# Shaping a nanobody loop against a PqqD family protein

The target is a PqqD family protein from a Bdellovibrionales bacterium.

Target sequence: MWKQHKDVVTQENKEGAFLLHMQTGVYFGLDEVGKIIWSQLKNSCNTKDIYEFIASSYNIPIHQAKSDTLEFIQHLQENELIVEEL

Starting nanobody, numbered sequentially along the chain: EVQLAESGGGLVEPGGSLRLSCAASGRVDDVDSNGWGRQAPGKQRELVATIDTEGNINYVDSVKGRFTISRDNAKNTVYLQMNSLKPEDTAVYYCNAIVELTDFMTRYSWGQGTQVTVSS

Predicted starting complex, target first:
Amino acid sequence: MWKQHKDVVTQENKEGAFLLHMQTGVYFGLDEVGKIIWSQLKNSCNTKDIYEFIASSYNIPIHQAKSDTLEFIQHLQENELIVEEL
Amino acid sequence: EVQLAESGGGLVEPGGSLRLSCAASGRVDDVDSNGWGRQAPGKQRELVATIDTEGNINYVDSVKGRFTISRDNAKNTVYLQMNSLKPEDTAVYYCNAIVELTDFMTRYSWGQGTQVTVSS
Repeated sequence: MWKQHKDVVTQENKEGAFLLHMQTGVYFGLDEVGKIIWSQLKNSCNTKDIYEFIASSYNIPIHQAKSDTLEFIQHLQENELIVEEL
Repeated sequence: EVQLAESGGGLVEPGGSLRLSCAASGRVDDVDSNGWGRQAPGKQRELVATIDTEGNINYVDSVKGRFTISRDNAKNTVYLQMNSLKPEDTAVYYCNAIVELTDFMTRYSWGQGTQVTVSS
């Protein structure tokens, strides 16, 4: 299960979101799809629920949604934007 | 990650020139574009110039014809040549590195900044 890091500040707009990690000082830009995935992580969420939601929302094959979501989650983790919860 | 270090700022008279340098280290091969921004006292930071890996360059109107951005890929260094400097160019100048991590997410890295002061 993954959840947004407590020290990440989010500013949303209709086109996406900007993230600031208060401890690292690094900024991130998310497009509309990235914002939607990020919003699912406001509460603890498993990766399967996320990519199933993306596949149905964008009418794409589940294996492509899984690949895209796993890649995105990996980048969020590598940049300390999310934390793992049991 | 990419670390950025600016240098070359200083005090210069109106009409003078300065050349700013931005040395990049770390995962520099991931960088998709570089740029320079500036922040004057009491104002918001504004982007001034950008250059991407294909060599496409953009400037804001207030500096067109006076500033030139360039990149030396062998040195992982980005330059901003500033000519015909005016008092309103006085600001802290920051370089940035833009990394497109996925189709959905972009990382922005900024340096610590270098002061440019234009006064008589």

All structures and binding effects here are model predictions, and experiments might show something different.

## The CDR3 loop and the target's strand

The first variant combines T106I, R107H and Y108F in the binder's CDR3 loop. (Residues cited from 100 upward are the binder's, and lower numbers are the target's.) T106 and Y108 make backbone hydrogen bonds with G29 and Y27, and Y108 also rests against Y27 and F28. R107 lies across V26 and F28 and hydrogen-bonds to N79.

The variant comes out far behind in the prediction. It has no reliable bound structure, so we cannot tell which swap does the damage, and the start remains the working design.

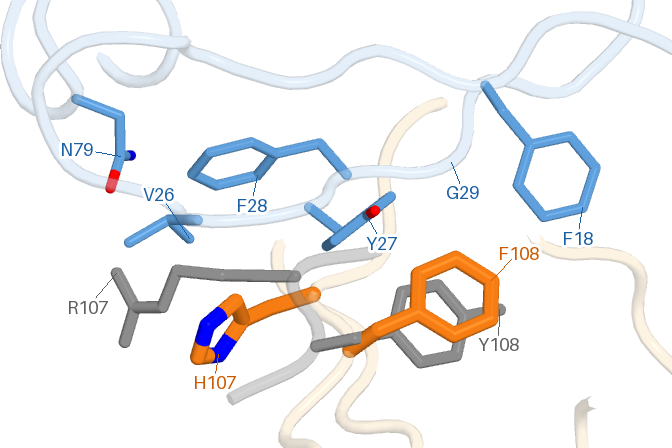
Y108F and R107H near target Y27, F28 and N79, with old side chains gray, new ones orange and target residues blue. The close-ups each come from a single predicted structure, whose polar contacts are dashed; the discussion ignores those that don't recur across predictions.

Next comes D103I alone, replacing an aspartate that only grazes target D31. This is a better predicted binder and becomes the working design. I103 settles against D68, F104 reaches G34, and T106 adds a hydrogen bond to the G29 backbone, although R107 loses its bond to N79. Removing a negative charge near two target aspartates probably relieves repulsion.

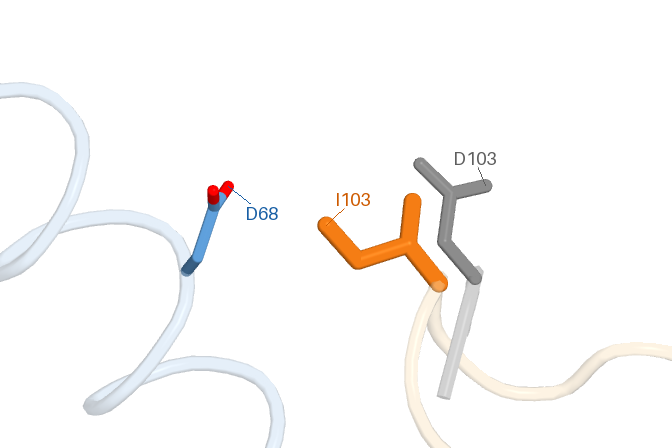
D103I beside target D68.

M105D and R107N are tried together. M105 sits among L30, F72, H75 and L76, while R107 covers V26 and F28. The result is a much poorer predicted binder, for which no dependable pose emerges. Burying a carboxylate among mostly oily side chains is costly, so M105D is the likelier culprit, though it is not tested alone.

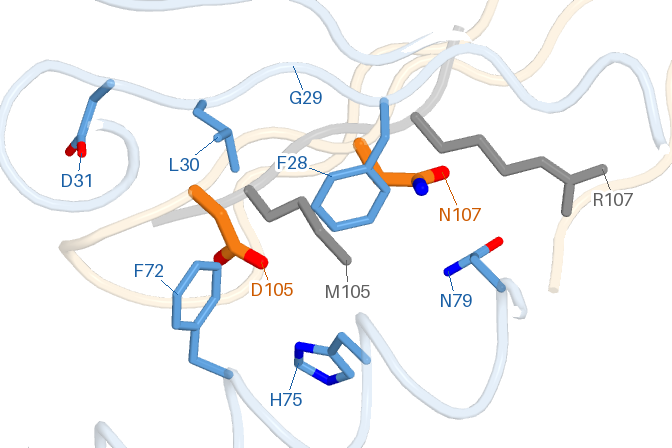
M105D and R107N near target F28, L30, F72, H75 and N79.

## The helical pocket and its neighbors

The next variant carries F104Y, T106V and Y108D. F104 occupies a pocket lined by D31, V33, G34, I37, D68 and F72, with a backbone bond to D31. T106 hydrogen-bonds to G29, and in the working design Y108 touches F18, Y27 and F28.

In the prediction, this combination comes out behind. Y104 keeps the pocket contacts, but D108 gives up F28. V106 retains the backbone pairing and touches G29, yet lacks the hydroxyl for threonine's extra bond. Either loss could contribute.

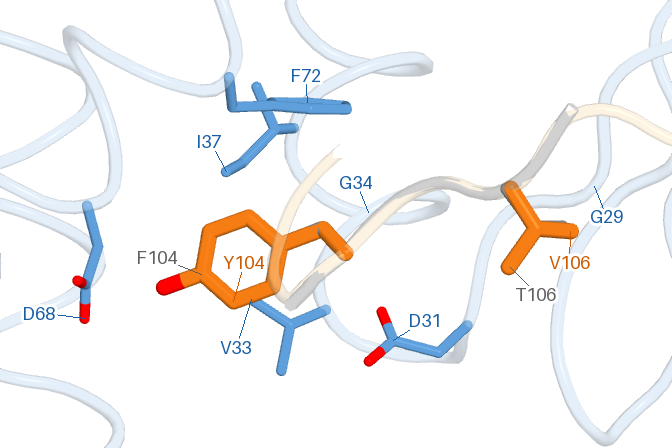
F104Y and T106V with target G29, D31, V33, I37, D68 and F72.

F104I and M105V replace the pocket's ring and the methionine that reaches L30, F72, H75 and L76. The variant falls far behind in the prediction, and the model cannot place it with confidence. Both new residues are hydrophobic, but they are shorter and branch close to the backbone, which suggests that reach and shape matter too.

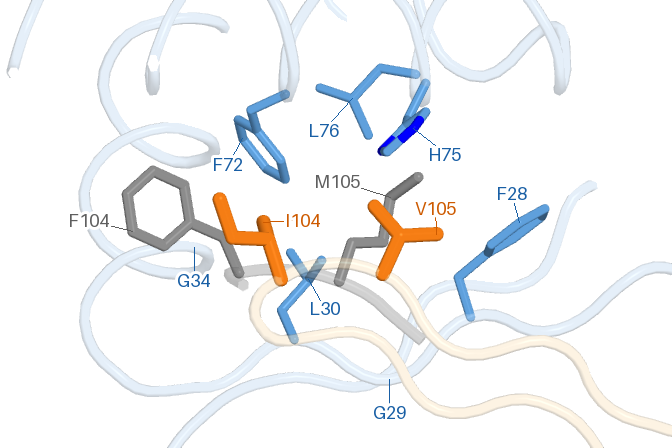
F104I and M105V near target L30, G34, F72, H75 and L76.

T102I and R107V act on either side of that pair. T102 lies against E71, F72 and H75, and R107 against V26 and F28. Together they make a poorer predicted binder. I102 keeps only H75, and V107 only F28. I103 picks up E71 and F72, but L101 loses its F28 contact and its backbone bond to H75, so the loop may be sitting less snugly.

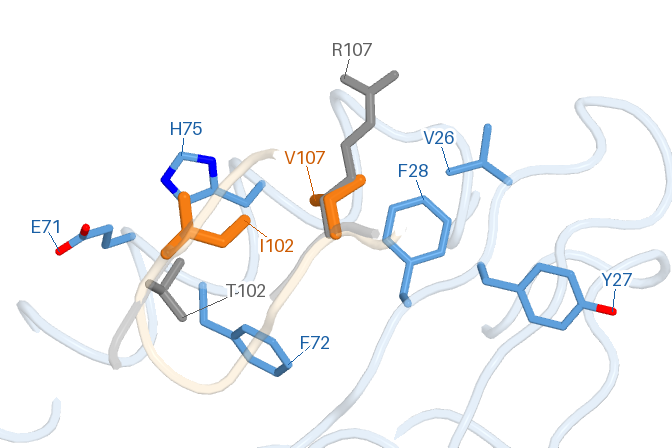
R107V and T102I with target V26, F28, E71, F72 and H75.

F104R and R107W put a charge in place of the pocket's phenylalanine and a large ring in place of the arginine over V26 and F28. The prediction puts this variant far behind, with no trustworthy pose. Arginine might seem suited to D31 and D68, but V33, I37 and F72 probably make poor surroundings for it. The tryptophan may share the blame.

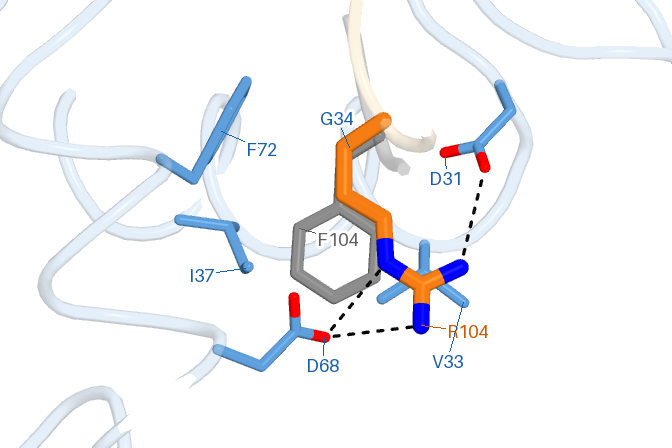
F104R among target D31, V33, I37, D68 and F72.

T106S, R107S and Y108L shrink the residues facing G29, V26 and F28, and the aromatic patch of F18, Y27 and F28, respectively. This variant is a poorer predicted binder. S106 preserves threonine's hydrogen bonds, but S107 merely brushes Y27. L108 still touches the aromatic patch while losing the backbone bond to Y27, and L101 loses its bond to H75. A looser grip along the strand is a plausible cause.

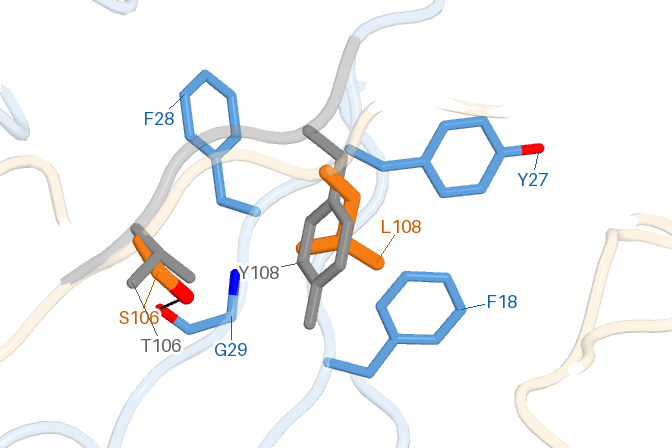
Y108L and T106S beside target F18, Y27, F28 and G29.

F104T is a single swap, removing the ring that contacts V33, I37, F72 and the rest of the pocket. It comes out far behind in the prediction, and no convincing complex forms. With nothing else changed, this is direct evidence that position 104 matters. Threonine is presumably too small to fill the space.

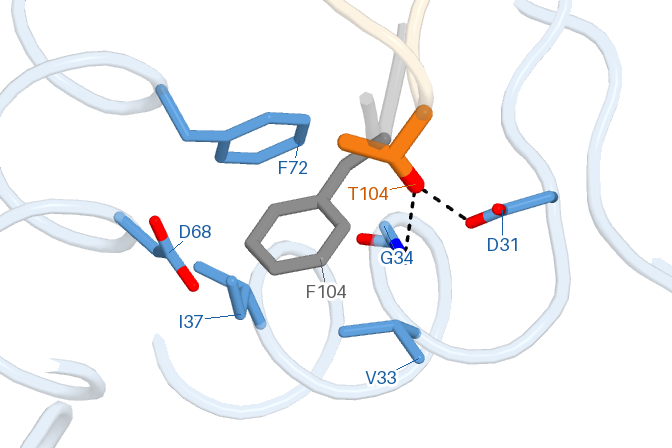
F104T with target D31, V33, G34, I37, D68 and F72.

## The loop from helix to strand

I103K, M105L and Y108D change the isoleucine against D68, the methionine among L30, F72, H75 and L76, and the tyrosine on the aromatic patch. The variant comes out about level in the prediction, and the working design stays.

K103 forms a salt bridge with D68, L105 trades L30 for F28, and D108 keeps only its backbone bond to Y27. Gains and losses may cancel, or each may be small. Leucine at least appears tolerable at 105.

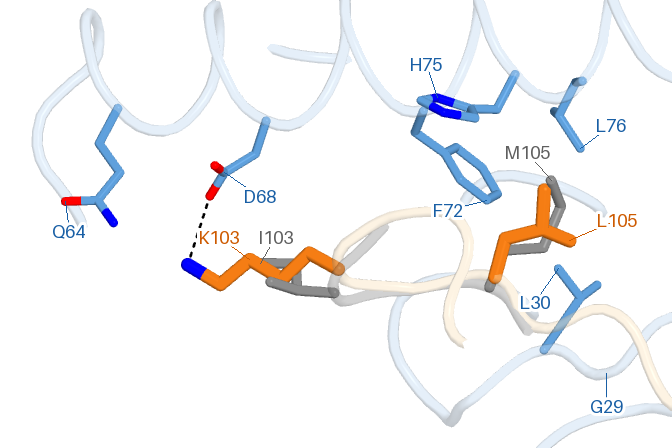
M105L and I103K near target L30, D68, F72, H75 and L76.

Now F104Y, R107K and Y108D are combined, altering the ring in the pocket, the arginine over V26 and F28, and the tyrosine on F18, Y27 and F28. The variant comes out ahead in the prediction, and all three swaps enter the working design.

Y104 keeps the pocket contacts, and K107 covers V26 and F28 while restoring a hydrogen bond to N79. D108 holds only Y27, with which binder W110 loses contact. F104Y and Y108D fared worse earlier alongside T106V, so the difference probably lies in keeping T106, gaining K107, or both.

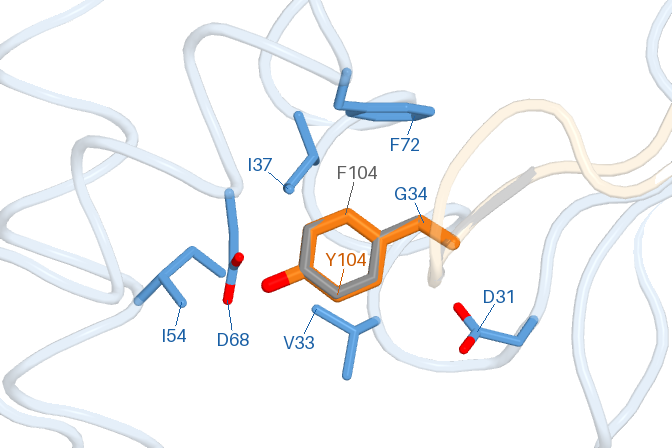
F104Y among target D31, V33, I37, I54, D68 and F72.

Y104F and D108L take the hydroxyl off the pocket's ring and replace the aspartate paired with Y27. This gives a poorer predicted binder. Both positions keep their contacts, while K107 loses its bond to N79. That indirect loss may matter, but the contacts do not show which swap is responsible.

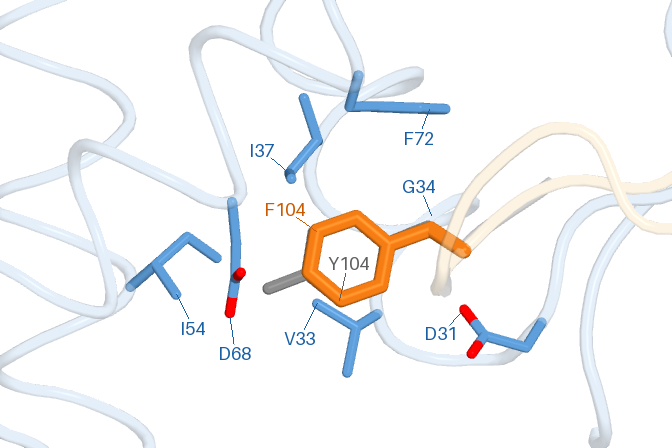
Y104F among target D31, V33, I37, I54, D68 and F72.

## The pocket floor and its acidic rim

Y104E alone replaces the ring that spans the pocket from D31 to I37, D68 and F72. The variant comes out behind in the prediction. E104 keeps the backbone bond to D31 but no longer reaches I37, and it brings a negative charge close to D68, which I103 stops touching. Repulsion and poorer filling are the likely reasons.

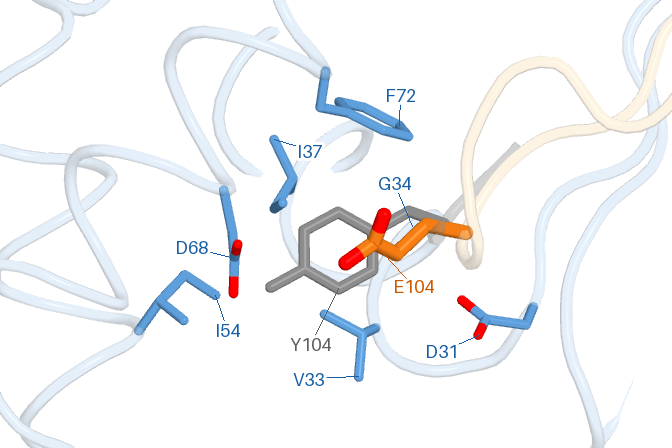
Y104E with target D31, V33, I37, D68 and F72.

Y104T and M105F shrink the pocket residue and enlarge its neighbor, which contacts L30, F72, H75 and L76. The pair makes a far poorer predicted binder. T104 touches only D31 and V33, and I103 leaves D68. F105 adds F28 and L81 to methionine's contacts, but these evidently cannot make up for a vacated pocket, and the ring may itself fit badly.

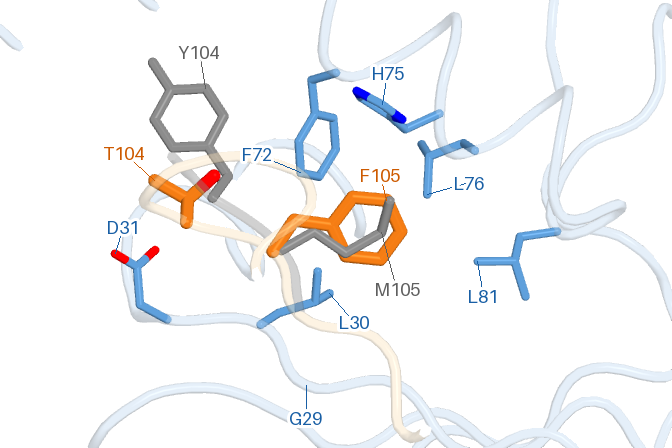
Y104T and M105F near target L30, D31, F72, L76 and L81.

With Y104N and K107R, the pocket's ring becomes a small amide, and the lysine bonded to N79 reverts to arginine. Here the prediction places the variant behind. N104 adds a hydrogen bond to D31 but loses G34, I37 and D68. R107 misses N79, and I103 again leaves D68. A new polar bond seems insufficient to offset these losses.

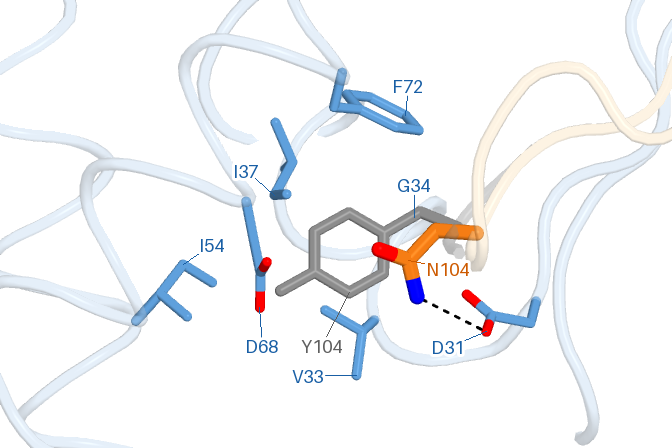
Y104N with target D31, V33, I37, D68 and F72.

## The loop's flanks and center

L101V, M105P and T106K arrive together. L101 touches F28 and H75 and has a backbone bond to H75, M105 fills its hydrophobic site, and T106 bonds to G29. The variant is a much poorer predicted binder and has no well-defined pose. Proline could distort the backbone between the D31 and G29 bonds, though the three effects cannot be separated.

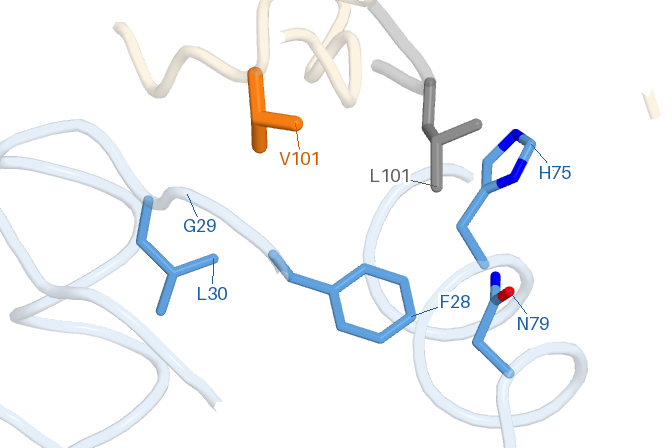
L101V near target F28, H75 and N79, with the variant laid onto the earlier design's pose.

E100R and I103M change a glutamate with no stable target contact and the isoleucine against D68. This variant comes out ahead in the prediction and becomes the working design.

M103 stays against D68, R100 likewise makes no stable contact, and L101 loses its backbone bond to H75, so the contacts do not explain the gain. A more positive loop may suit the acidic target surface, or flexible methionine may fit more easily.

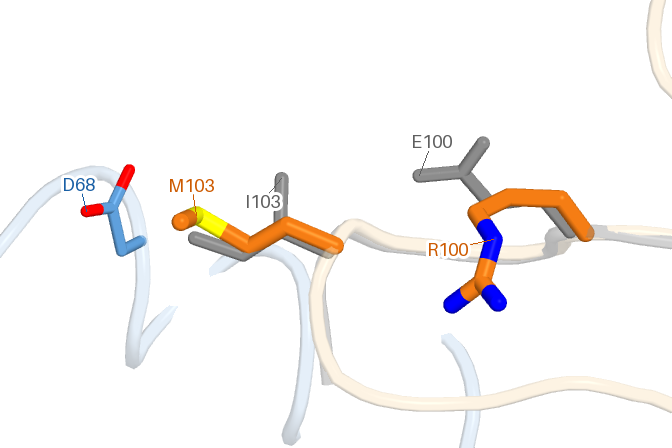
I103M and E100R, shown with target D68.

Y104G, T106I and D108W remove the pocket side chain, replace the threonine bonded to G29, and put a large ring where aspartate meets Y27. The variant lands far behind in the prediction.

G104 retains only its backbone bond, and I106 loses threonine's extra bond to G29. W108 spreads over F18, Y27, F28 and G29, L101 regains its H75 bond, and T102 bonds to E71 and touches F72. These gains apparently count for less than the losses, chiefly the empty pocket.

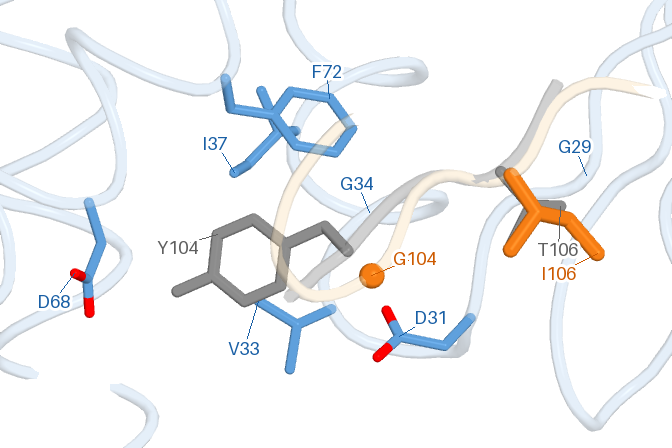
Y104G and T106I with target G29, D31, V33, I37 and F72.

Y104F, M105F and D108N alter the pocket's tyrosine, the methionine among L30, F72, H75 and L76, and the aspartate on Y27. The result is a far poorer predicted binder. F104 and N108 preserve their positions' contacts, and F105 adds F28 and L81, but L101 leaves F28 and M103 leaves D68. The rigid ring at 105 may push its neighbors off the surface, although no variant isolates it.

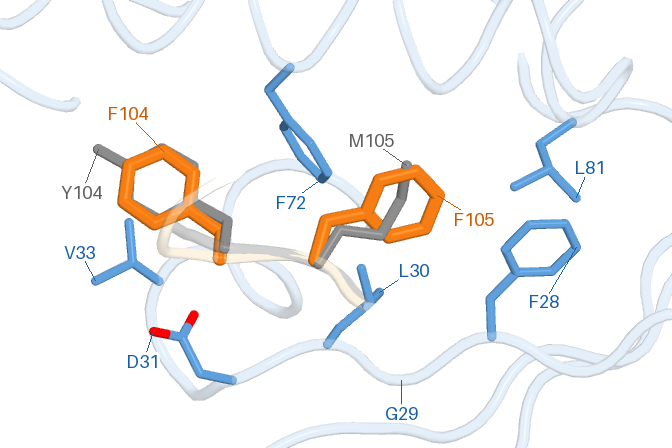
Y104F and M105F near target F28, L30, D31, F72 and L81.

## What this target wants

The best design overall carries E100R, D103M, F104Y, R107K and Y108D. It is a far better predicted binder than the start, with a confidently modelled interface.

Final sequence: EVQLAESGGGLVEPGGSLRLSCAASGRVDDVDSNGWGRQAPGKQRELVATIDTEGNINYVDSVKGRFTISRDNAKNTVYLQMNSLKPEDTAVYYCNAIVRLTMYMTKDSWGQGTQVTVSS

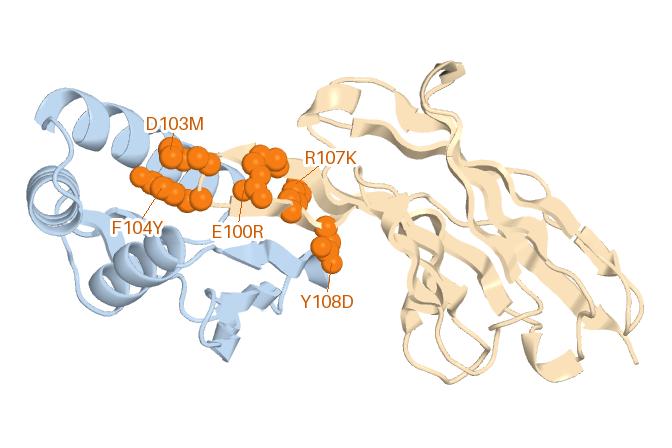
The final complex, with the target pale blue, the binder pale orange and side chains that differ from the start as orange spheres.

The predictions favor a CDR3 loop whose backbone pairs with target D31, G29 and Y27 through positions 104, 106 and 108, with two side chains anchoring it. Position 104 calls for an aromatic ring against V33, I37 and F72. Tyrosine is in the best design, though its advantage over phenylalanine is never isolated. Position 105 suits methionine, or perhaps leucine, against F72, H75 and L76.

Around these anchors, the predictions favor a non-acidic residue at 103 beside D68, threonine at 106 for its extra bond to G29, and lysine at 107 reaching across V26 and F28 to N79. L101 and T102 stay against H75. Position 108 can do without a large ring, and arginine at 100 accompanies a predicted gain without steady contact.

They disfavor acidic side chains near D31 and D68, and small or charged residues at 104. On evidence from combined swaps, they also disfavor aspartate, valine, proline or phenylalanine at 105 and short side chains at 107. Extra contacts elsewhere never rescue a variant that leaves the pocket unfilled.